# Swapping side chains on a minibinder for a MarR-type protein

The target is an HTH marR-type domain-containing protein from Actinomycetes.

Target sequence: MSKQTRAELIEAITTAVVVFQEATDQVDATAAIELGVNRTDLACIGLLLRLGELTAGELAERTQLSPGATTAAIERLEGAGYAVRTRDEADRRRVLVRPTPLAESRVEQVYGPIRPAGQAILERYTRAELEVIHDFLVRGTKFQESEAARIRARG

Starting binder: MFWDYIFVDEADVEYLKKSLERLQKAFSKNDKKKREMVEEGLALYERYKELKAEADDDDDSSAELGQKMWDAVSKIRRILRAIYNQ

Predicted complex (target, then binder):
Amino acid sequence: MSKQTRAELIEAITTAVVVFQEATDQVDATAAIELGVNRTDLACIGLLLRLGELTAGELAERTQLSPGATTAAIERLEGAGYAVRTRDEADRRRVLVRPTPLAESRVEQVYGPIRPAGQAILERYTRAELEVIHDFLVRGTKFQESEAARIRARG
Amino acid sequence: MFWDYIFVDEADVEYLKKSLERLQKAFSKNDKKKREMVEEGLALYERYKELKAEADDDDDSSAELGQKMWDAVSKIRRILRAIYNQ
Repeated sequence: MSKQTRAELIEAITTAVVVFQEATDQVDATAAIELGVNRTDLACIGLLLRLGELTAGELAERTQLSPGATTAAIERLEGAGYAVRTRDEADRRRVLVRPTPLAESRVEQVYGPIRPAGQAILERYTRAELEVIHDFLVRGTKFQESEAARIRARG
Repeated sequence: MFWDYIFVDEADVEYLKKSLERLQKAFSKNDKKKREMVEEGLALYERYKELKAEADDDDDSSAELGQKMWDAVSKIRRILRAIYNQ
């Protein structure tokens, strides 16, 4: 461990990224089951709670769903009591999807305990170490977004 | 969702601010309660910016500041919901 070569460390980081992504997916998959929704619906609930409201078009864009899939997800969320559709007070020609208090309370019950524990993980690092971690994540994210765009262009 | 729930995303906060600004322009003087709610939300946005500036100056209490930032943003979210439930 303390005598890893550069190549061995890079391989360990690559493996760790894969495991990290799978662990994140497992939390979300488990949460979706607990909330009684599918993974698509969970992504929609999360966006609605974070942003407070979205049009169906904004929701579709942020989730990369077709308009039909977005409508279906909204209907499932309404049926579960997690979302409502209302007219925009600022422009009554617009329909906004909004989360309900039930969605807020249920998501907080499942995810809320994670926040202090997750924050504590980062508290262990110096500022310089956090800057390196952040740089890697930003570069890795841009790489993955570029690869997703390249793959879409093939199909 | 998992990592989204740990820290506040600045792009989300800017989206919330834009929603408040649109409502501010849309409400007439006859919507006094709603206008006051929007003003409260914009004040919370300014509070968030102050807290973020403090956190960016690097200190030993980042977990406490993170919670205060999250609380401010959560209140903005609840204000928006309350406006639409009237």

Every structure and binding outcome here is predicted by computation, not measured.

## Round 1: Leu16→Met/Trp70→Met

What happens when methionine goes into the binder's second and fourth helices? The result is a large predicted loss, so the starting design remains the baseline.

Met16 still meets target Leu51, and Met70 still meets target Arg115, but binder Tyr15 loses its hydrogen bond to the target's Glu53 backbone. Flexible methionines may fit less snugly than a branched leucine and a broad ring.

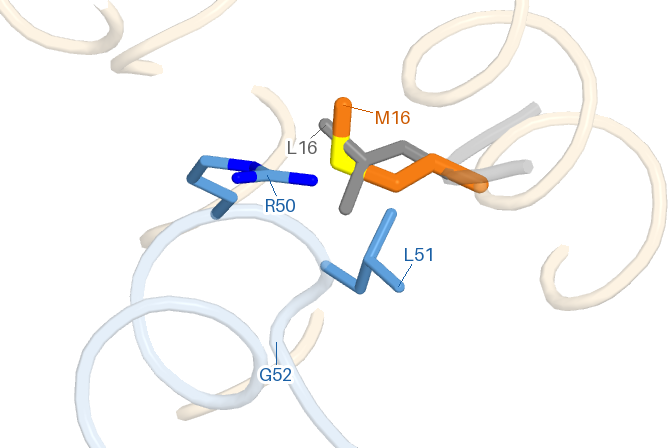
Leu16→Met beside target Arg50, Leu51 and Gly52, with the old side chain gray, the new one orange and target residues blue. Throughout, dashed lines are the polar contacts of just the one model drawn; the text goes by what most predictions agree on, which may be fewer bonds.

## Round 2: Leu16→Phe/Ala63→Ser

How does a ring in the second helix fare alongside a serine in the fourth? The design ranks far lower than the baseline.

Originally, binder Leu16 rests against target Leu51, and the binder's Ala63 backbone hydrogen-bonds to target Glu123. The variant cannot be placed reliably on the target, so its contacts are unknown. Crowding by phenylalanine is one possible cause.

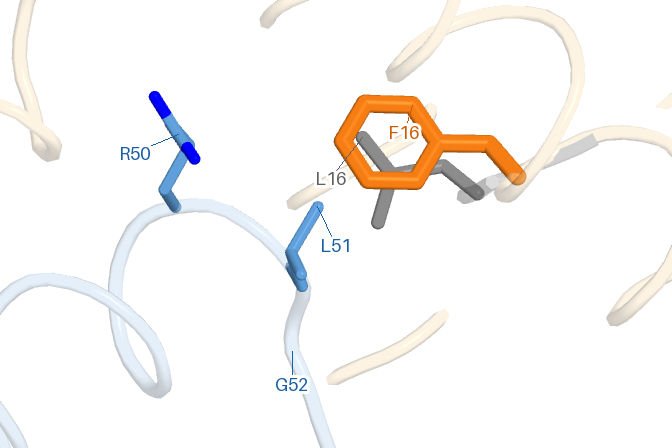
Leu16→Phe near target Arg50, Leu51 and Gly52.

## Round 3: Arg77→Phe/Arg81→Trp

Can aromatics replace two arginines on the binder's fourth helix? This version is expected to be a much weaker binder.

In the baseline, binder Arg77 hydrogen-bonds to the target's Arg50 backbone, and binder Arg81 forms a salt bridge with target Glu104. The replacements cannot reproduce those bonds, though the modeled complex is too uncertain to show what they do instead.

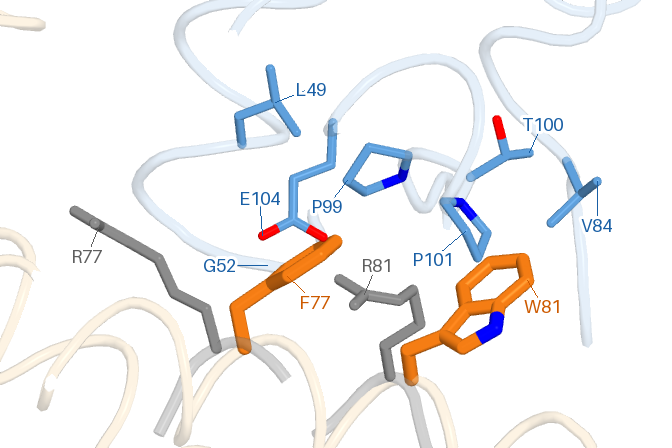
Arg77→Phe/Arg81→Trp among target Leu49, Gly52, Pro99, Pro101 and Glu104.

## Round 4: Tyr15→Ser/Leu16→Phe

What if the second helix loses a ring and gains one next door? The pair brings a large predicted loss.

Binder Tyr15 normally lies against target Leu51 and Leu54 while hydrogen-bonding to target Glu53 and Glu58, a span serine is probably too short to cover. No dependable arrangement emerges for the variant. Both designs carrying Phe16 fare badly, but neither tests it alone.

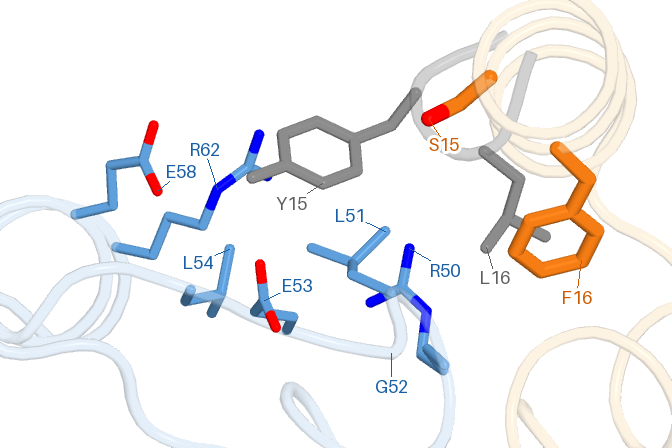
Tyr15→Ser/Leu16→Phe facing target Leu51, Glu53, Leu54 and Glu58.

## Round 5: Tyr5→Phe/Arg77→Met

Does it matter if the first helix sheds a hydroxyl and the fourth a charge? The ranking is about the same, and the baseline stays.

Binder Phe5 keeps touching target Val107 and Tyr111 but loses the hydrogen bond to target Glu108. Binder Met77 stays against target Arg50 without bonding to its backbone. Those bonds may be dispensable, or offset by a new one from binder Asn85 to target Arg98.

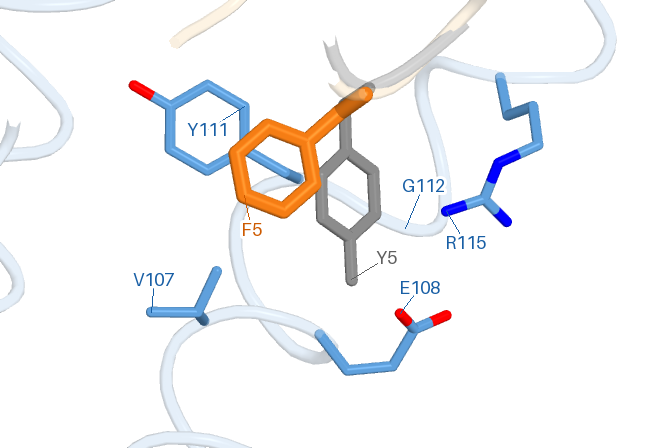
Tyr5→Phe with target Val107, Glu108, Tyr111 and Arg115.

## Round 6: Tyr15→Arg/Trp70→Phe

What comes of a positive charge in the second helix and a smaller ring in the fourth? The design ranks lower.

Binder Arg15 forms a salt bridge with target Glu58, but loses touch with target Leu54 and sits near target Arg62, another positive charge. Repulsion may cancel the bridge's benefit. Binder Phe70 still meets target Arg115, though its smaller surface could also contribute.

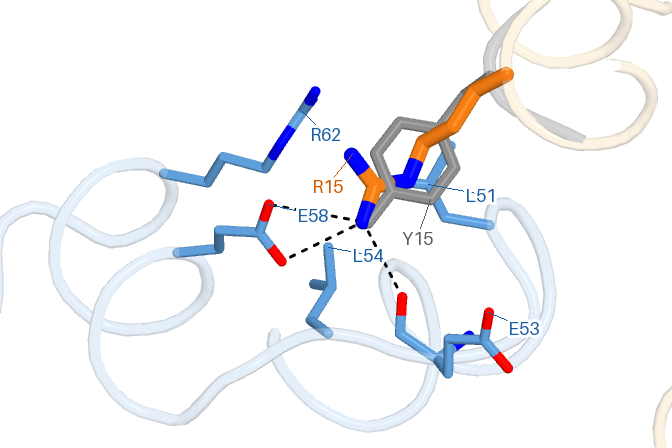
Tyr15→Arg near target Leu51, Leu54, Glu58 and Arg62.

## Round 7: Phe2→Met/Trp70→Phe

And if that smaller ring is paired with methionine in the first helix? A weaker binder is expected.

Binder Phe2 lies against target Thr24, Val27 and Ile114, with a backbone hydrogen bond to target Asp28. Met2 instead meets target Gly46, Val107 and Tyr111, and binder Trp3 loses its hydrogen bond to target Thr24. The binder's tip appears to shift, and new salt bridges elsewhere do not rescue the design.

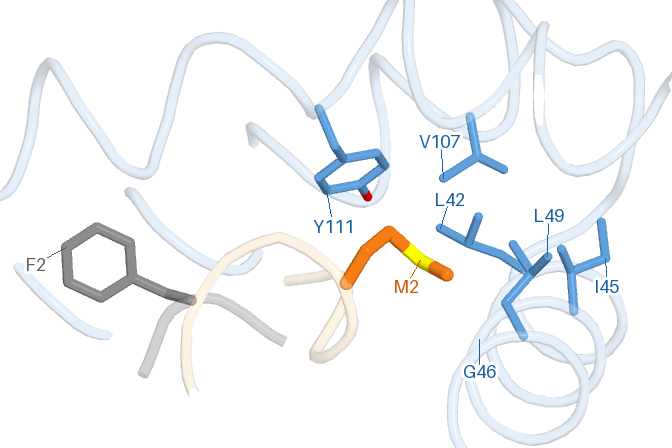
Phe2→Met, with the old binder overlaid on the new pose, near target Gly46, Val107 and Tyr111.

## Round 8: Asp12→Glu/Asp58→Ser

What does lengthening an acid in the second helix do, while removing one from a loop? Predicted binding is essentially unchanged, and neither swap is kept.

Binder Glu12 preserves the salt bridge to target Arg50, as its charge would suggest, and binder Ser58 only grazes target Arg127. Binder Tyr15 loses its hydrogen bonds, hinting that they are not essential.

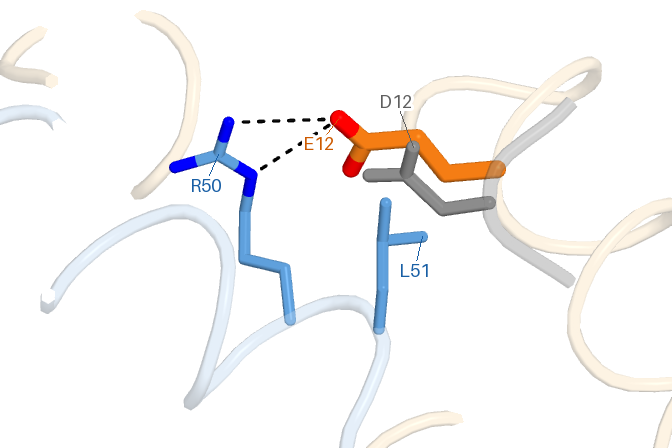
Asp12→Glu beside target Arg50 and Leu51.

## Round 9: Tyr5→Phe/Trp70→Phe

Can phenylalanine serve at both binder positions 5 and 70? The combination is a predicted loss.

Phe5 again gives up the hydrogen bond to target Glu108, Phe70 stays against target Arg115, and binder Met1 loses its backbone bond to target Asp28. Since Phe5 is tolerated in round 5 and every Phe70 design ranks lower, suspicion falls on Phe70, although it is never isolated.

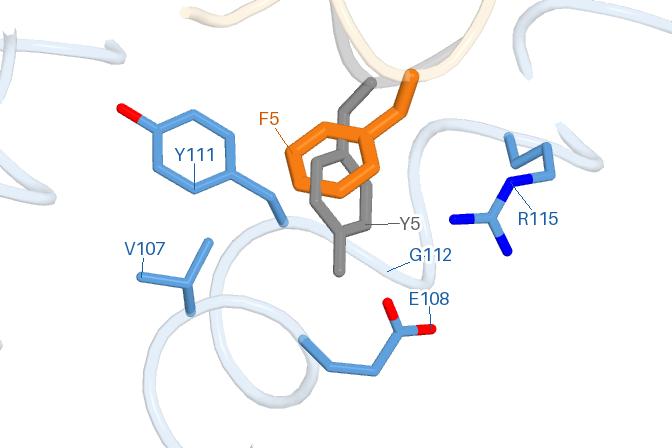
Tyr5→Phe alongside target Val107, Glu108, Tyr111 and Gly112.

## Round 10: Asp12→Asn/Arg78→Ser

What follows from neutralizing a charge on both the second and fourth helices? This design ranks below the baseline.

Binder Asn12 keeps contact with target Leu51 but loses the salt bridge to target Arg50. Binder Ser78 hardly reaches target Glu104, which the arginine paired with. Lost charge pairing is a plausible explanation, though the two swaps cannot be separated.

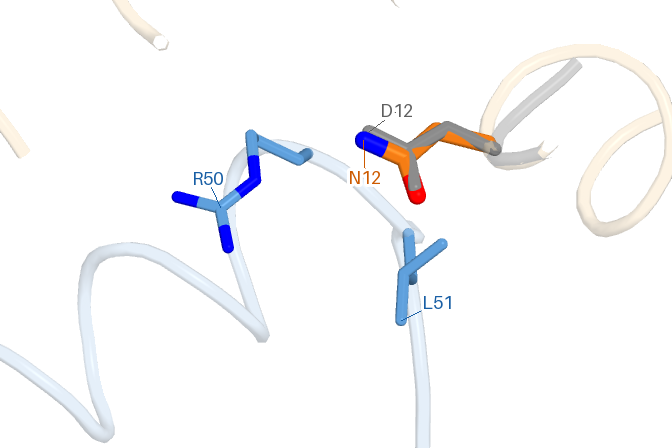
Asp12→Asn next to target Arg50 and Leu51.

## Round 11: Arg81→Ile/Tyr84→His

How do isoleucine and histidine fare toward the end of the fourth helix? They bring a predicted gain, and this design becomes the baseline.

Binder Ile81 gives up the salt bridge to target Glu104 but still touches that residue and adds target Pro99 and Pro101, whose rings suit a nonpolar partner. Where binder Tyr84 leaned on target Glu53 and Arg98, His84 hydrogen-bonds to target Glu89 and Arg98.

Elsewhere, binder Arg22 gains salt bridges to target Glu53 and Asp88, while binder Tyr5 lets go of target Arg115. The benefit may therefore come partly from a broader resettling of the binder.

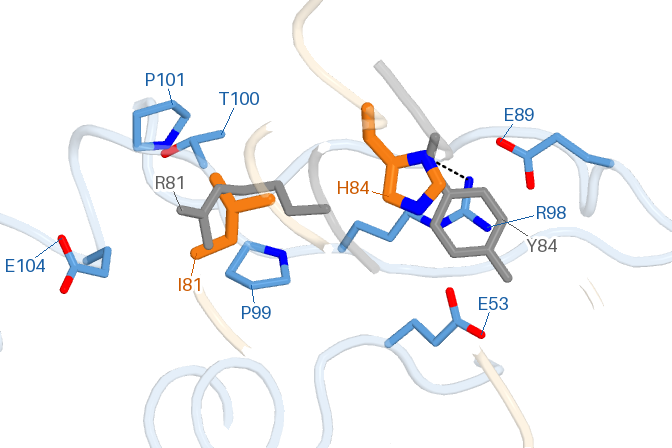
Arg81→Ile/Tyr84→His with target Glu89, Arg98, Pro99, Pro101 and Glu104.

## Round 12: Ile6→Leu/Asn85→Phe

What about leucine in the first helix and a ring in the binder's tail? The design ranks higher, and both swaps join the baseline.

Binder Leu6 keeps target Ile114 and Gly118 as neighbors, adding contact with target Arg115 and a backbone hydrogen bond to target Gln119. Binder Asn85 touched only target Pro101, whereas Phe85 spreads across target Val84, Thr100 and Pro101. Covering this largely nonpolar patch plausibly helps, but either swap could drive the gain.

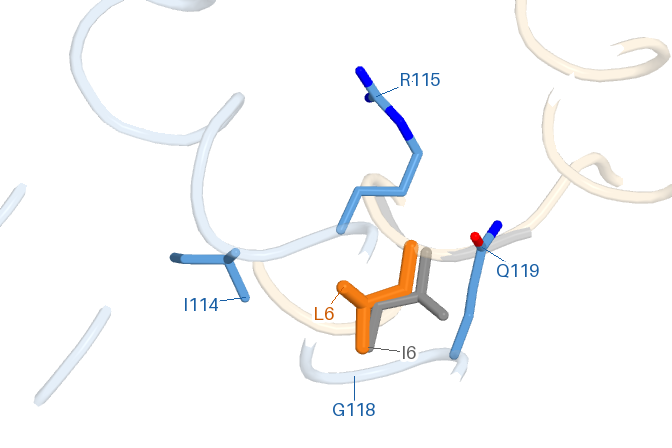
Ile6→Leu among target Ile114, Arg115, Gly118 and Gln119.

## Round 13: Met37→Leu/Asp57→Ala

Do two swaps in the third helix make a difference? The design ranks about level with the baseline and is set aside.

Neither binder position has a lasting contact with the target before or after, which probably explains the indifference.

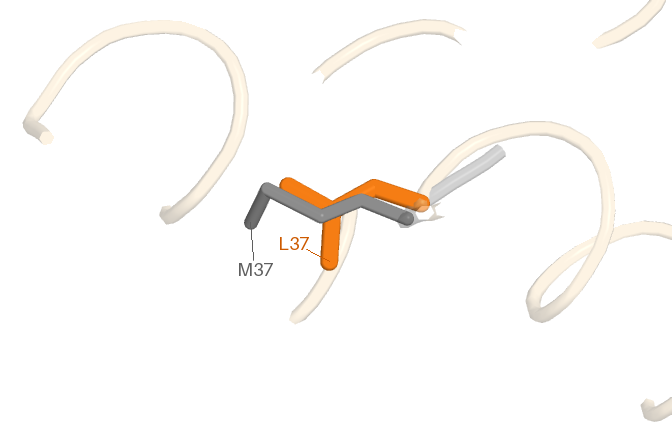
Met37→Leu, with no target residue near enough to draw.

## Round 14: Tyr15→Leu/Arg78→Phe

How does the binder respond to purely nonpolar side chains at positions 15 and 78? It is expected to bind more weakly.

Leu15 keeps target Leu51 but loses target Leu54 and the hydrogen bonds to target Glu53 and Glu58. Phe78 finds no stable partner, whereas the arginine touched target Glu104. Hydrophobic side chains seem to offer little without a matching surface in reach.

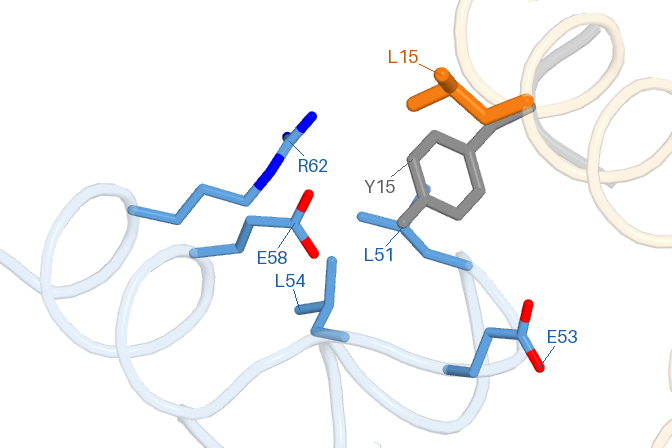
Tyr15→Leu facing target Leu51, Glu53, Leu54 and Glu58.

## Round 15: Asp4→Glu/Leu80→Lys

What do a longer acid in the first helix and a lysine in the fourth change? Predicted binding holds roughly steady, so the baseline stands.

Binder Glu4 retains the salt bridge to target Arg50. Binder Leu80 only brushed target Gly52, while Lys80 pairs with target Glu53 but also approaches target Arg98. Attraction and repulsion may balance out.

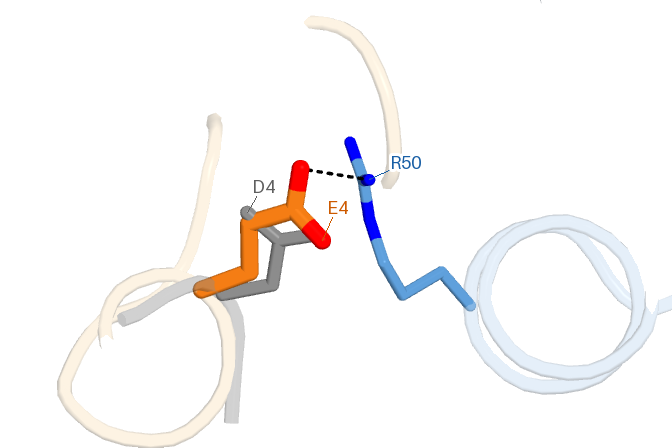
Asp4→Glu beside target Arg50.

## Round 16: Phe2→Ala/Trp70→Tyr

What if binder position 2 loses its ring and position 70 takes a tyrosine? There is no clear predicted change, and the swaps are not carried forward.

Ala2 loses target Thr24 and Ile114, but keeps target Val27 and the backbone bond to target Asp28, and adds target Tyr111. Tyr70 remains against target Arg115. Set beside round 7, this suggests that backbone placement at position 2 may matter more than bulk.

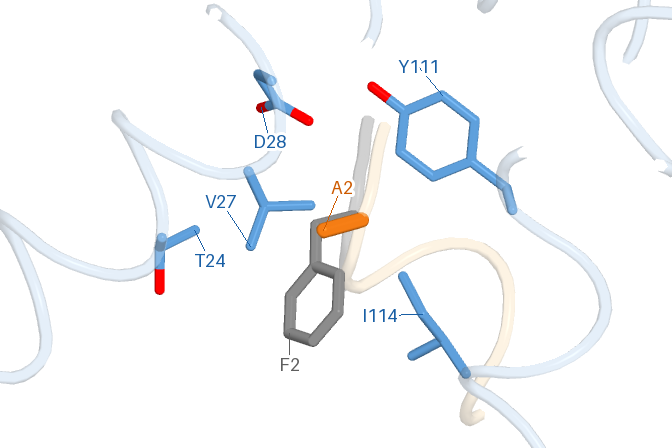
Phe2→Ala near target Thr24, Val27, Asp28, Tyr111 and Ile114.

## Round 17: Leu6→Ser/Arg77→Tyr

Where does a serine in the first helix, with a tyrosine in the fourth, leave the design? It ranks far lower.

The baseline has binder Leu6 against target Ile114, Arg115 and Gly118, and binder Arg77 bonded to the target's Arg50 backbone. The variant's placement is too uncertain to read contacts from. Serine offers less nonpolar surface, and a ring at position 77 may fit poorly, echoing round 3.

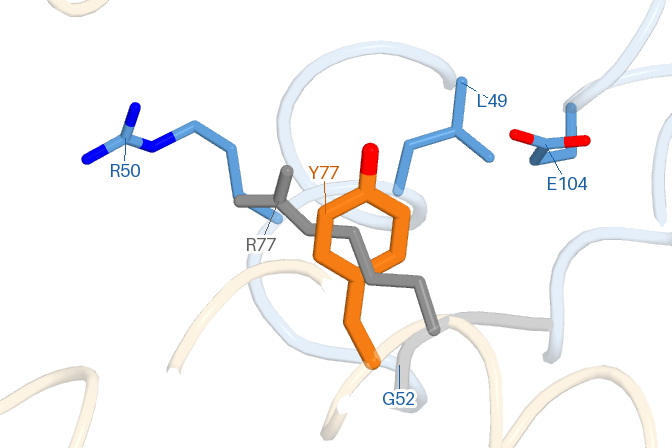
Arg77→Tyr with target Leu49, Arg50, Gly52 and Glu104.

## The resulting design

The best design comes from round 12 and carries Ile6→Leu/Arg81→Ile/Tyr84→His/Asn85→Phe. It ranks far higher than the start, and its interface is modeled with confidence.

Final binder: MFWDYLFVDEADVEYLKKSLERLQKAFSKNDKKKREMVEEGLALYERYKELKAEADDDDDSSAELGQKMWDAVSKIRRILIAIHFQ

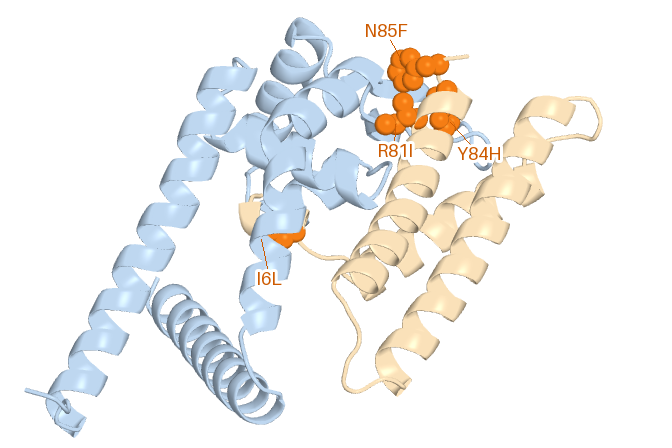
The whole final complex, with the target pale blue, the binder pale orange and side chains that differ from the start as orange spheres.

## What this target wants from a binder

The predictions favor a largely hydrophobic first stretch of the binder, from Met1 to Phe7, lying against target helices that bear Phe20, Val27, Tyr111, Ile114 and Leu122. Binder position 6 suits a branched nonpolar side chain such as leucine. Position 2 can be small, at least when its backbone still reaches target Asp28.

Around target Arg50 and Leu51, the favored binders have acids at positions 4 and 12, tyrosine at 15, leucine at 16, and a long, flexible arginine or methionine at 77. They also keep Arg78 near target Glu104, and tryptophan or tyrosine at 70 against target Arg115.

Both predicted gains involve the binder's far end: nonpolar Ile81 and Phe85 around target Pro101, and hydrogen-bonding His84 between target Glu89 and Arg98. Binder Arg22 adds salt bridges to target Glu53 and Asp88.

The predictions argue against replacing binder Tyr15 or Leu16, putting rings at 77, using methionine or phenylalanine at 70, shrinking 6 to serine, or stripping the charges from 12 and 78. The Arg15 and Lys80 designs also caution against counting on a salt bridge beside a like charge. Because the swaps all come in pairs, each single-position preference remains an inference.